Engineer: What is the target, and where on it does the binder sit?

Analyst: It is an EthD domain-containing protein from Mycobacterium, and the sequence used may be only one domain of it. The site runs from a helix carrying R86, L89 and T90, through a loop with D91, D95, I96 and V98, to M102 and T103. It therefore offers greasy patches, exposed backbone and charges of both signs.

Engineer: Here are the starting sequences.

Target: MPHAIMLAFTQPTSPESEEAFNDWYSNKHIRDLVTIPGVIAATRYEIAHDVETLPGVGGPEQKYLAIYEIEGETDADLESFAETLRNALTDGTADISVHLDMTRLGASLCLPLTERLERAATTETSPA

Starting binder: GSSSGGVLTPEEYDEVMDLFEFAKRKMAEYAEKIRELKASPDYDEDEYRNLVAEKKYYVDIAFDMLRRLQRQ

The predicted pose of the binder on its target:
């Protein structure tokens, strides 16, 4: 089974704070969060709002997404992780920048429902 | 007060917003102080615990105020 994940949808407080926000998040925050017990890996993304995925289908409003792979198999494990995260935000492990727009912050914990499904690599083609 | 269902008056909203922004600045200040303290090879554990408690106080305020703002 794949790992559980935490999704963090974020954006800066303003266009003027965006450079500082990205510097803090990419170079400090995500590295701090990876040290939290239960965090396995993390990757940060810019949401491609200029690309329409499907006609008329909207997405999140935030500009950025961080995906954290975390340990956990049950809702109780996720609740325990959430407590650990809250403690890390208070005890000096991790910080929230003044440049983060907390009013537009989205955060979710998710359990896997399937195995990791990969496209089959066994299609035989003649070498060119 | 006299608010019904958590609705804030304009004056209350401004006060909540001000406290939220103040708490955000204070939690960042204490986060920096904690980082500076822990850079010392022999930091004072009691001072560390005091700074963590101060940071927690403002983190809790920031999220409490955020919850009130988002109920509008």
């Amino acid at each position: 089974m794949p790992h559980a994940i935490m999704l963090a949808f974020t954006q800066p407080t303003s266009p003027e704070s965006e450079e500082a926000f990205n510097d803090w998040y990419s170079n400090k925050h995500i590295r701090d969060l990876v040290t939290i017990p239960g965090v396995i890996a993390a990757t940060r993304y810019e949401i491609a709002h200029d690309v329409e995925t499907l006609p008329g289908v909207g997405g999140p409003e935030q500009k950025y997404l961080a995906i954290y792979e975390i340990e956990g198999e049950t809702d109780a494990d996720l609740e325990s992780f959430a407590e650990t995260l809250r403690n890390a935000l208070t005890d000096g492990t991790a910080d929230i920048s003044v440049h983060l727009d907390m009013t537009r912050l989205g955060a979710s914990l998710c359990l896997p429902l399937t195995e990791r499904l990969e496209r089959a690599a066994t299609t035989e083609t003649s070498p060119a | 007060g006299s608010s019904s269902g958590g609705v804030l008056t304009p004056e209350e909203y401004d006060e909540v917003m001000d406290l939220f922004e103040f708490a955000k600045r204070k939690m960042a200040e204490y986060a920096e102080k904690i980082r500076e303290l822990k850079a010392s090879p022999d930091y004072d554990e009691d001072e560390y615990r005091n700074l963590v408690a101060e940071k927690k106080y403002y983190v809790d305020i920031a999220f409490d105020m955020l919850r009130r703002l988002q109920r509008q």

Analyst: The binder is a 72-residue minibinder that meets the site with two helices. On helix 1, F20 and K24 lie near the target's M102, M27 touches I96, and R35 pairs with D95. On helix 2, V52, K55, K56 and V59 cover D91 and T90, while F63, L66 and Q70 reach toward M102 and T103. Every structure and every change in binding discussed here comes from a computational model, not an experiment, so whether any design really binds is unknown.

Engineer: The starting design is the current lead. What does K55Q do?

Analyst: Predicted binding is greatly reduced, so K55 stays. This helix 2 lysine forms a salt bridge with the target's D95, hydrogen-bonds to the backbone of L89 and A94, and rests against T90. Glutamine is polar but uncharged, so losing the charge pairing may contribute. The variant's pose is too uncertain to show its new contacts.

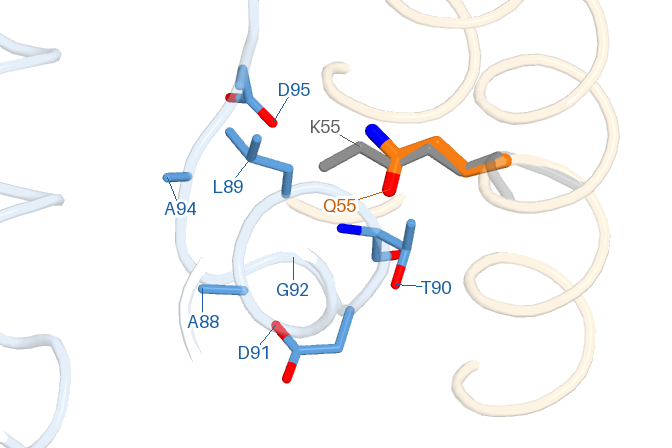
K55Q laid onto the earlier design's pose, with the old side chain gray, the new one orange and target residues A88, L89, T90, D91, G92, A94 and D95 blue. Each close-up shows one of several predicted models, with close polar atoms joined by dashes; only those that persist from model to model count as bonds in the text.

Engineer: Next, K24W/R35D/L66W, against the same lead.

Analyst: The calculation strongly disfavors this variant, and the lead is unchanged. K24 hydrogen-bonds to the backbone of the target's V98 and L100, R35 pairs with D95, and L66 covers M102 and T103. R35D would set an acid near an acid, a likely source of repulsion, but the three substitutions can't be separated, and the model gives no dependable new pose.

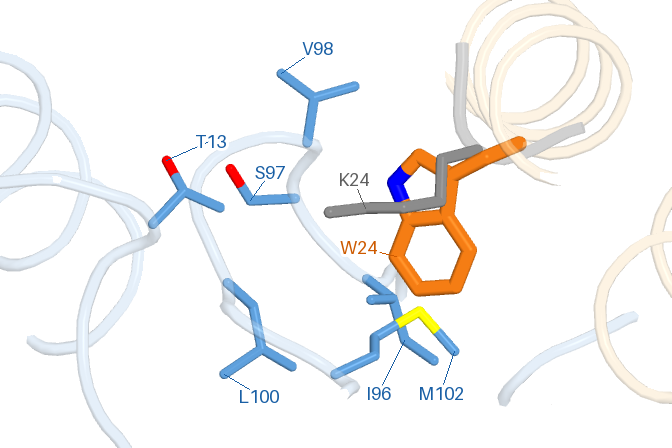
K24W laid onto the earlier design's pose, with target residues T13, I96, S97, V98, L100 and M102.

Engineer: And Q70I, near the end of helix 2?

Analyst: There is a plain predicted loss, so Q70 is kept. Its side chain hydrogen-bonds to the backbone of the target's T103. Isoleucine's hydrocarbon side chain can't make that bond, which probably matters here, although the variant's own contacts remain unresolved.

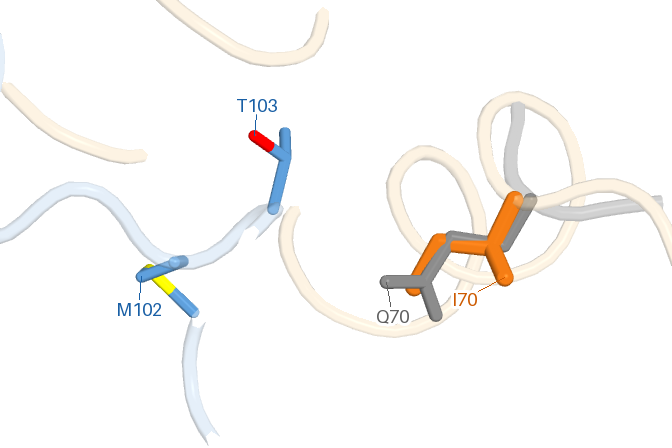
Q70I, with target residues M102 and T103.

Engineer: What about R25Y/A28Q/F63Y?

Analyst: Predicted binding is reduced, and none of the three is carried forward. R25 and A28 only graze the target's V98, whereas F63 sits firmly against I96 and M102. Tyrosine at 63 would bring a polar hydroxyl to a greasy patch, a possible cost. The variant doesn't isolate that effect, and its pose is unreliable.

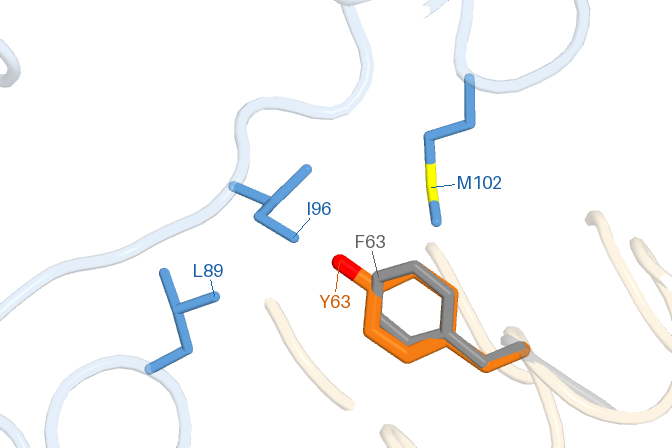
F63Y from this variant, laid onto the earlier design's pose, with target residues L89, I96 and M102.

Engineer: Then K24I/A31R/V52Y?

Analyst: Another plain predicted loss; the current lead stands. K24 would give up its hydrogen bonds to the backbone of the target's V98 and L100, which isoleucine's side chain can't replace. A31 touches D95 and V52 touches D91, so all three altered positions are at the interface. Which one does the damage is unknown, as the new arrangement is unclear.

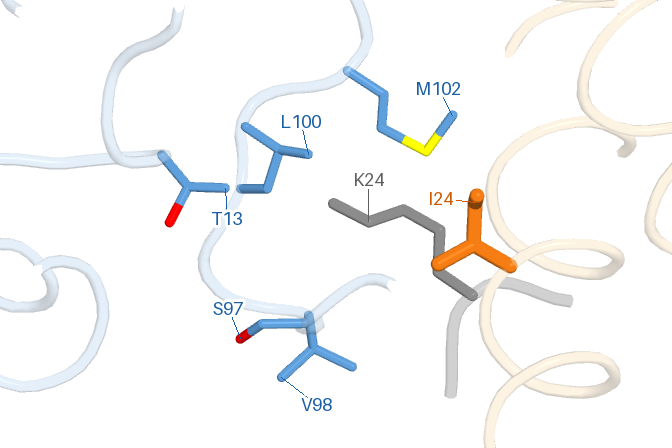
K24I from this variant, with target residues T13, S97, V98, L100 and M102.

Engineer: Consider K55I/F63Y/L66E, all on helix 2.

Analyst: This one is heavily disfavored by the calculation, and the lead keeps all three original residues. K55I removes the charge facing the target's D95, while L66E puts a charge where leucine covers M102 and T103. Burying a charge beside methionine is usually costly, but blame can't be divided among the three, and no trustworthy pose emerges.

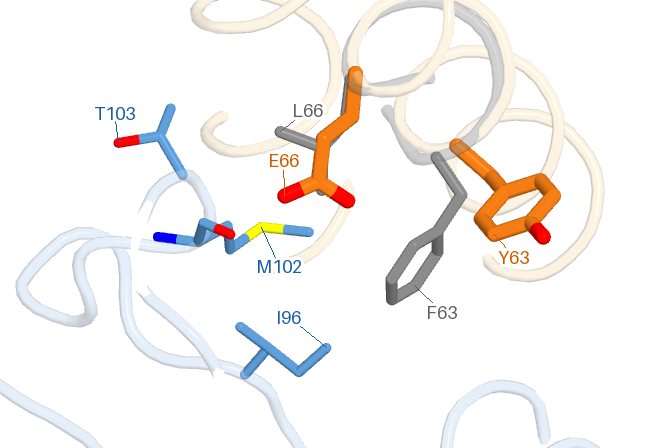
F63Y and L66E from this variant, laid onto the earlier design's pose, with target residues I96, M102 and T103.

Engineer: Does K55F alone fare any differently?

Analyst: No, the predicted loss is again large, and K55 remains. Phenylalanine is big and greasy, but it can neither pair with the target's D95 nor replace the lysine side chain's hydrogen bonds to the backbone of L89 and A94. As with K55Q, lost polar contacts are a reasonable inference, not something a reliable new pose confirms.

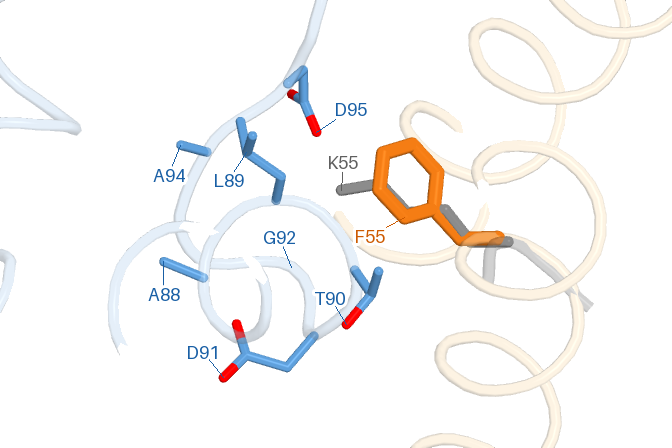
K55F laid onto the earlier design's pose, with target residues A88, L89, T90, D91, G92, A94 and D95.

Engineer: Now L66V, on its own.

Analyst: Predicted binding is greatly improved, and L66V becomes part of the current lead. V66 still covers the target's M102 and T103. Elsewhere, Y48 now meets D91, A62 meets M102 and F63 reaches L105, while K24 loses its hydrogen bonds to the backbone of V98 and L100. The smaller side chain may let the helices settle differently, but the contacts don't fully explain so large a gain.

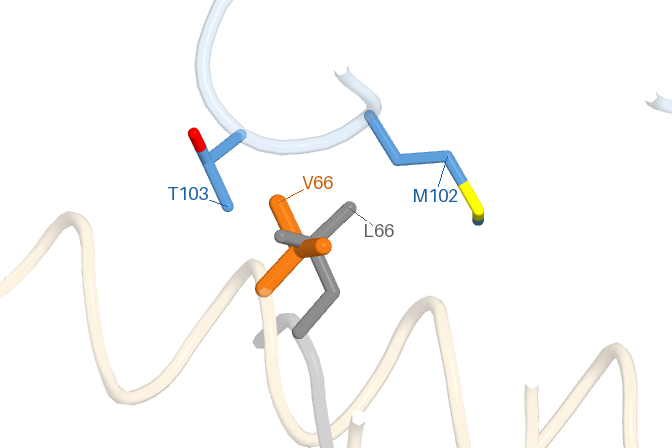
L66V, with target residues M102 and T103.

Engineer: From that new lead, what does F20M/K24F/A28L do?

Analyst: It is disfavored, a plain predicted loss, so V66 is still the only change carried. F24 reaches the target's I96 and L28 covers V98, but M20 has only a loose hold on M102 and T103, where F20 sat firmly. M27 also loses I96. Weaker contact at position 20 may offset the new ones, though the substitutions aren't separated.

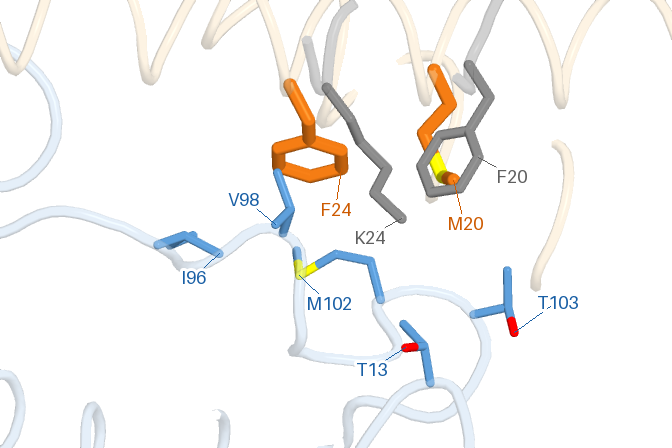
K24F and F20M from this variant, with target residues T13, I96, V98, M102 and T103.

Engineer: Try K24M by itself.

Analyst: Predicted binding falls sharply, and K24 is retained. In this lead, the lysine has only light contact with the target's T13, V98 and M102, so lost contacts don't explain the size of the drop. Methionine is greasy and flexible, yet the model can't place it dependably.

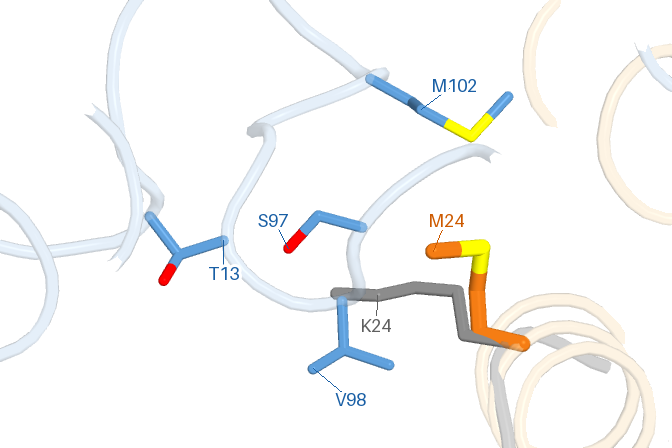
K24M, with target residues T13, S97, V98 and M102.

Engineer: And K24F by itself?

Analyst: That is also a large predicted loss, leaving the lead as it was. The aromatic ring might be expected to suit the target's I96, V98 and M102, but with the rest of the binder unchanged no reliable pose forms. One possibility is that so bulky a residue needs its surroundings to change too.

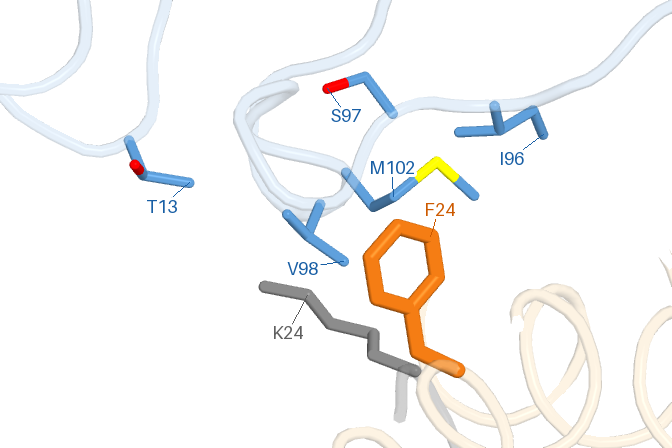
K24F, with target residues T13, I96, S97, V98 and M102.

Engineer: What about K24F/A28L/V59F together?

Analyst: The calculation strongly favors this variant, and all three substitutions join L66V in the current lead. F24 now lies against the target's I96, V98 and M102, L28 covers V98, and F59 spans R86, L89 and T90, where V59 met only T90. D60 also gains a salt bridge with R86, and K56 a hydrogen bond to N87. Broader greasy contact on both helices plausibly helps. Because K24F alone fails, the gain belongs to the combination.

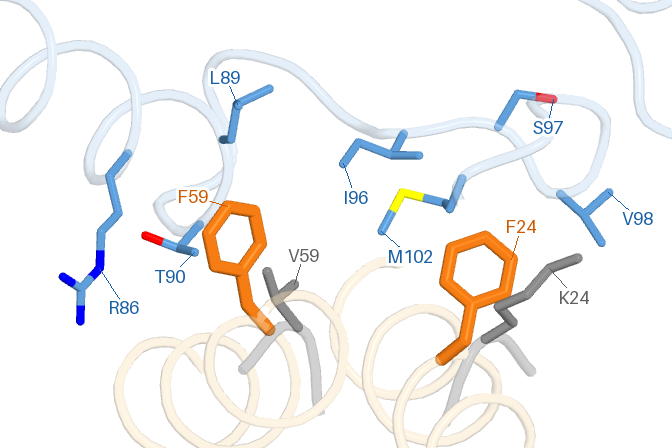
K24F and V59F from this variant, with target residues R86, L89, T90, I96, S97, V98 and M102.

Engineer: Against this lead, is Y43F worth making?

Analyst: Predicted binding is unchanged, so Y43 stays. It lies in the binder's loop and holds no lasting contact with the target, and neither does F43. Removing a hydroxyl there would be expected to matter little at the interface.

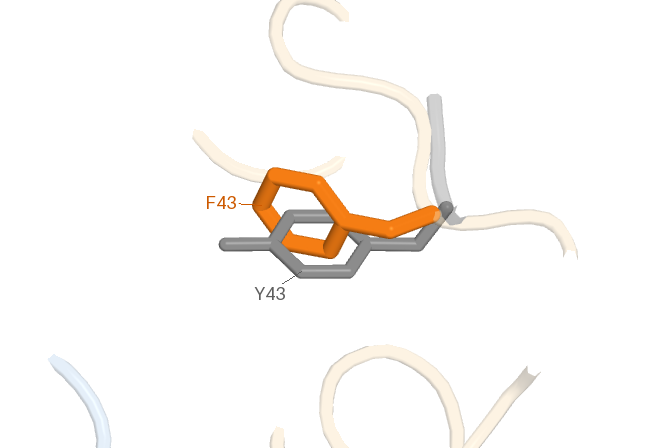
Y43F, with no target residue close enough to be drawn.

Engineer: K55A revisits an earlier position. What happens now?

Analyst: It makes no real difference to predicted binding, and the lead keeps K55. Alanine still touches the target's T90 but gives up the salt bridge with D95 and the hydrogen bond to the backbone of L89. M17 gains T103 and K56 gains R86, which may compensate. The earlier losses at 55 arose in a different background, so they don't prove that lysine is indispensable here.

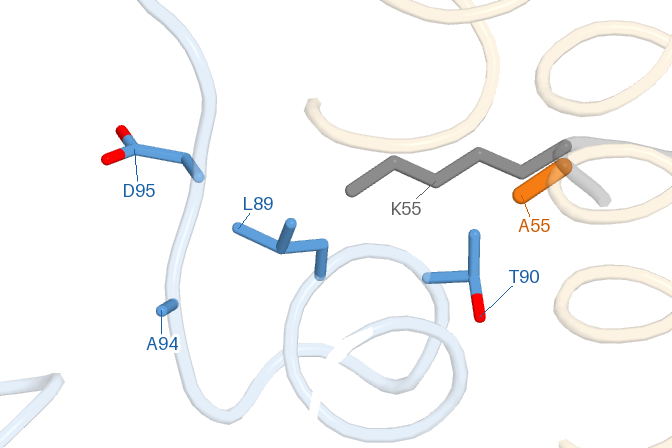
K55A, with target residues L89, T90, A94 and D95.

Engineer: And R25A on helix 1?

Analyst: No change is predicted, and R25 is kept. In this lead neither the arginine nor the alanine holds a steady contact with the target, so the loss of a long, charged side chain has little to disrupt.

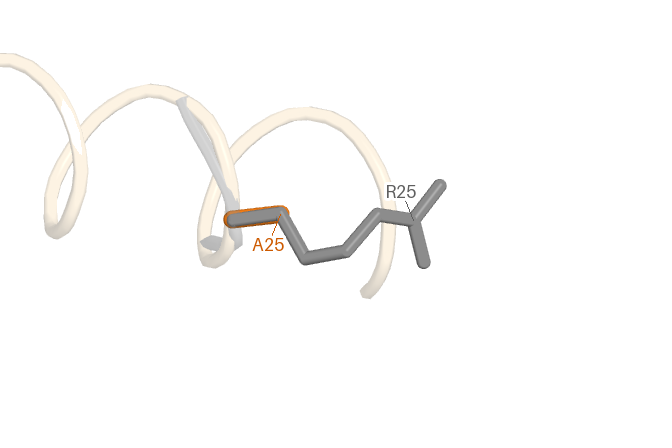
R25A, with no target residue close enough to be drawn.

Engineer: Next is V52I/F59L/D60Q.

Analyst: A large predicted loss follows, and none of it is adopted. I52 still touches the target's D91, but L59 leaves R86, L89 and T90 for I96, and Q60 loses the salt bridge with R86. K56 also drops its hydrogen bond to N87. The smaller, non-aromatic residue at 59 and the missing charge at 60 are both plausible causes, but they can't be told apart.

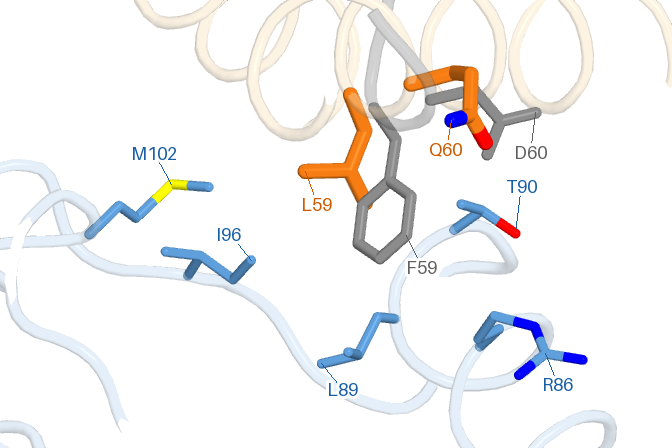
F59L and D60Q from this variant, with target residues R86, L89, T90, I96 and M102.

Engineer: How about S3Q, near the start of the chain?

Analyst: Predicted binding holds level, so S3 remains. Both residues sit in a loop without steady contact with the target, which fits the absence of any effect.

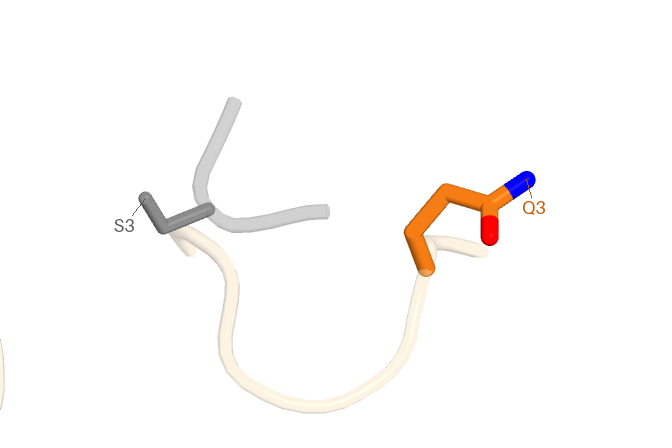
S3Q, with the old binder laid onto the new pose and no target residue close enough to be drawn.

Engineer: Finally, L28Q/Y48R/K56R?

Analyst: The calculation sees no meaningful difference, and the lead keeps L28, Y48 and K56. Q28 stays against the target's V98 and adds a hydrogen bond to the backbone of I96. R48 loses Y48's hydrogen bond to the backbone of D91, while R56 keeps N87 and T90 and also lies along R86. Gains and losses may cancel, but the individual effects are hidden.

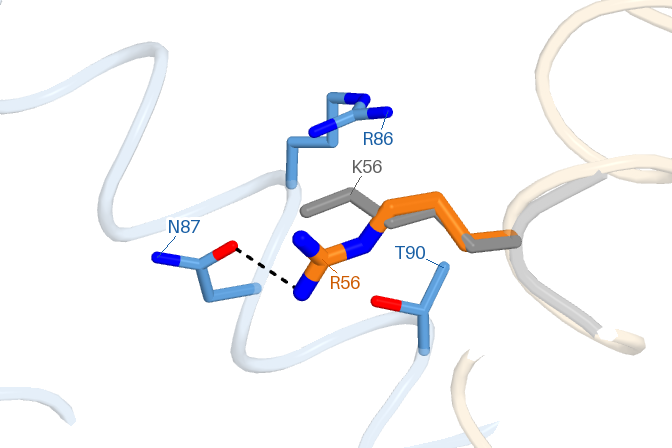
K56R from this variant, with target residues R86, N87 and T90.

Engineer: So which design finishes best?

Analyst: The one carrying K24F/A28L/V59F/L66V, with a large predicted gain over the start.

Final binder: GSSSGGVLTPEEYDEVMDLFEFAFRKMLEYAEKIRELKASPDYDEDEYRNLVAEKKYYFDIAFDMVRRLQRQ

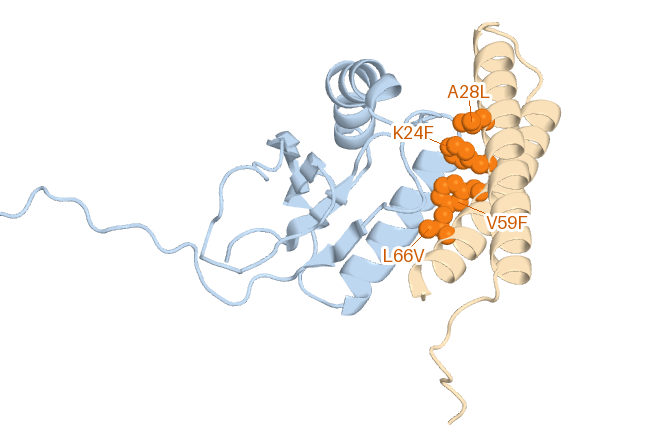
The whole final complex, with the target pale blue, the binder pale orange and the side chains that differ from the start as orange spheres.

Engineer: What does this target want from a binder?

Analyst: The predictions favor a greasy core flanked by polar contacts. At 66, compact valine beats leucine beside the target's M102; tryptophan and glutamate appear only in losing combinations. Phenylalanine at 24 works with L28 and F59 but not alone, so those positions are best designed together. An aromatic at 59 covers R86, L89 and T90, and phenylalanine at 20 and 63 looks worth keeping, though their replacements were tested only in groups.

Around that core, Q70 suits the exposed backbone at T103, and isoleucine there is disfavored. D60 facing R86 and R35 facing D95 are sensible charge pairings, but neither is tested alone. At 55, lysine is a safe choice: glutamine and phenylalanine fail in the starting design, yet alanine is tolerated in the final one.

Avoid placing acids against D95, burying charge near M102, or enlarging position 24 without adjusting its neighbors. Positions 3, 25 and 43 have little predicted influence in the tested single changes, so effort is better spent on the two helix faces that meet the target.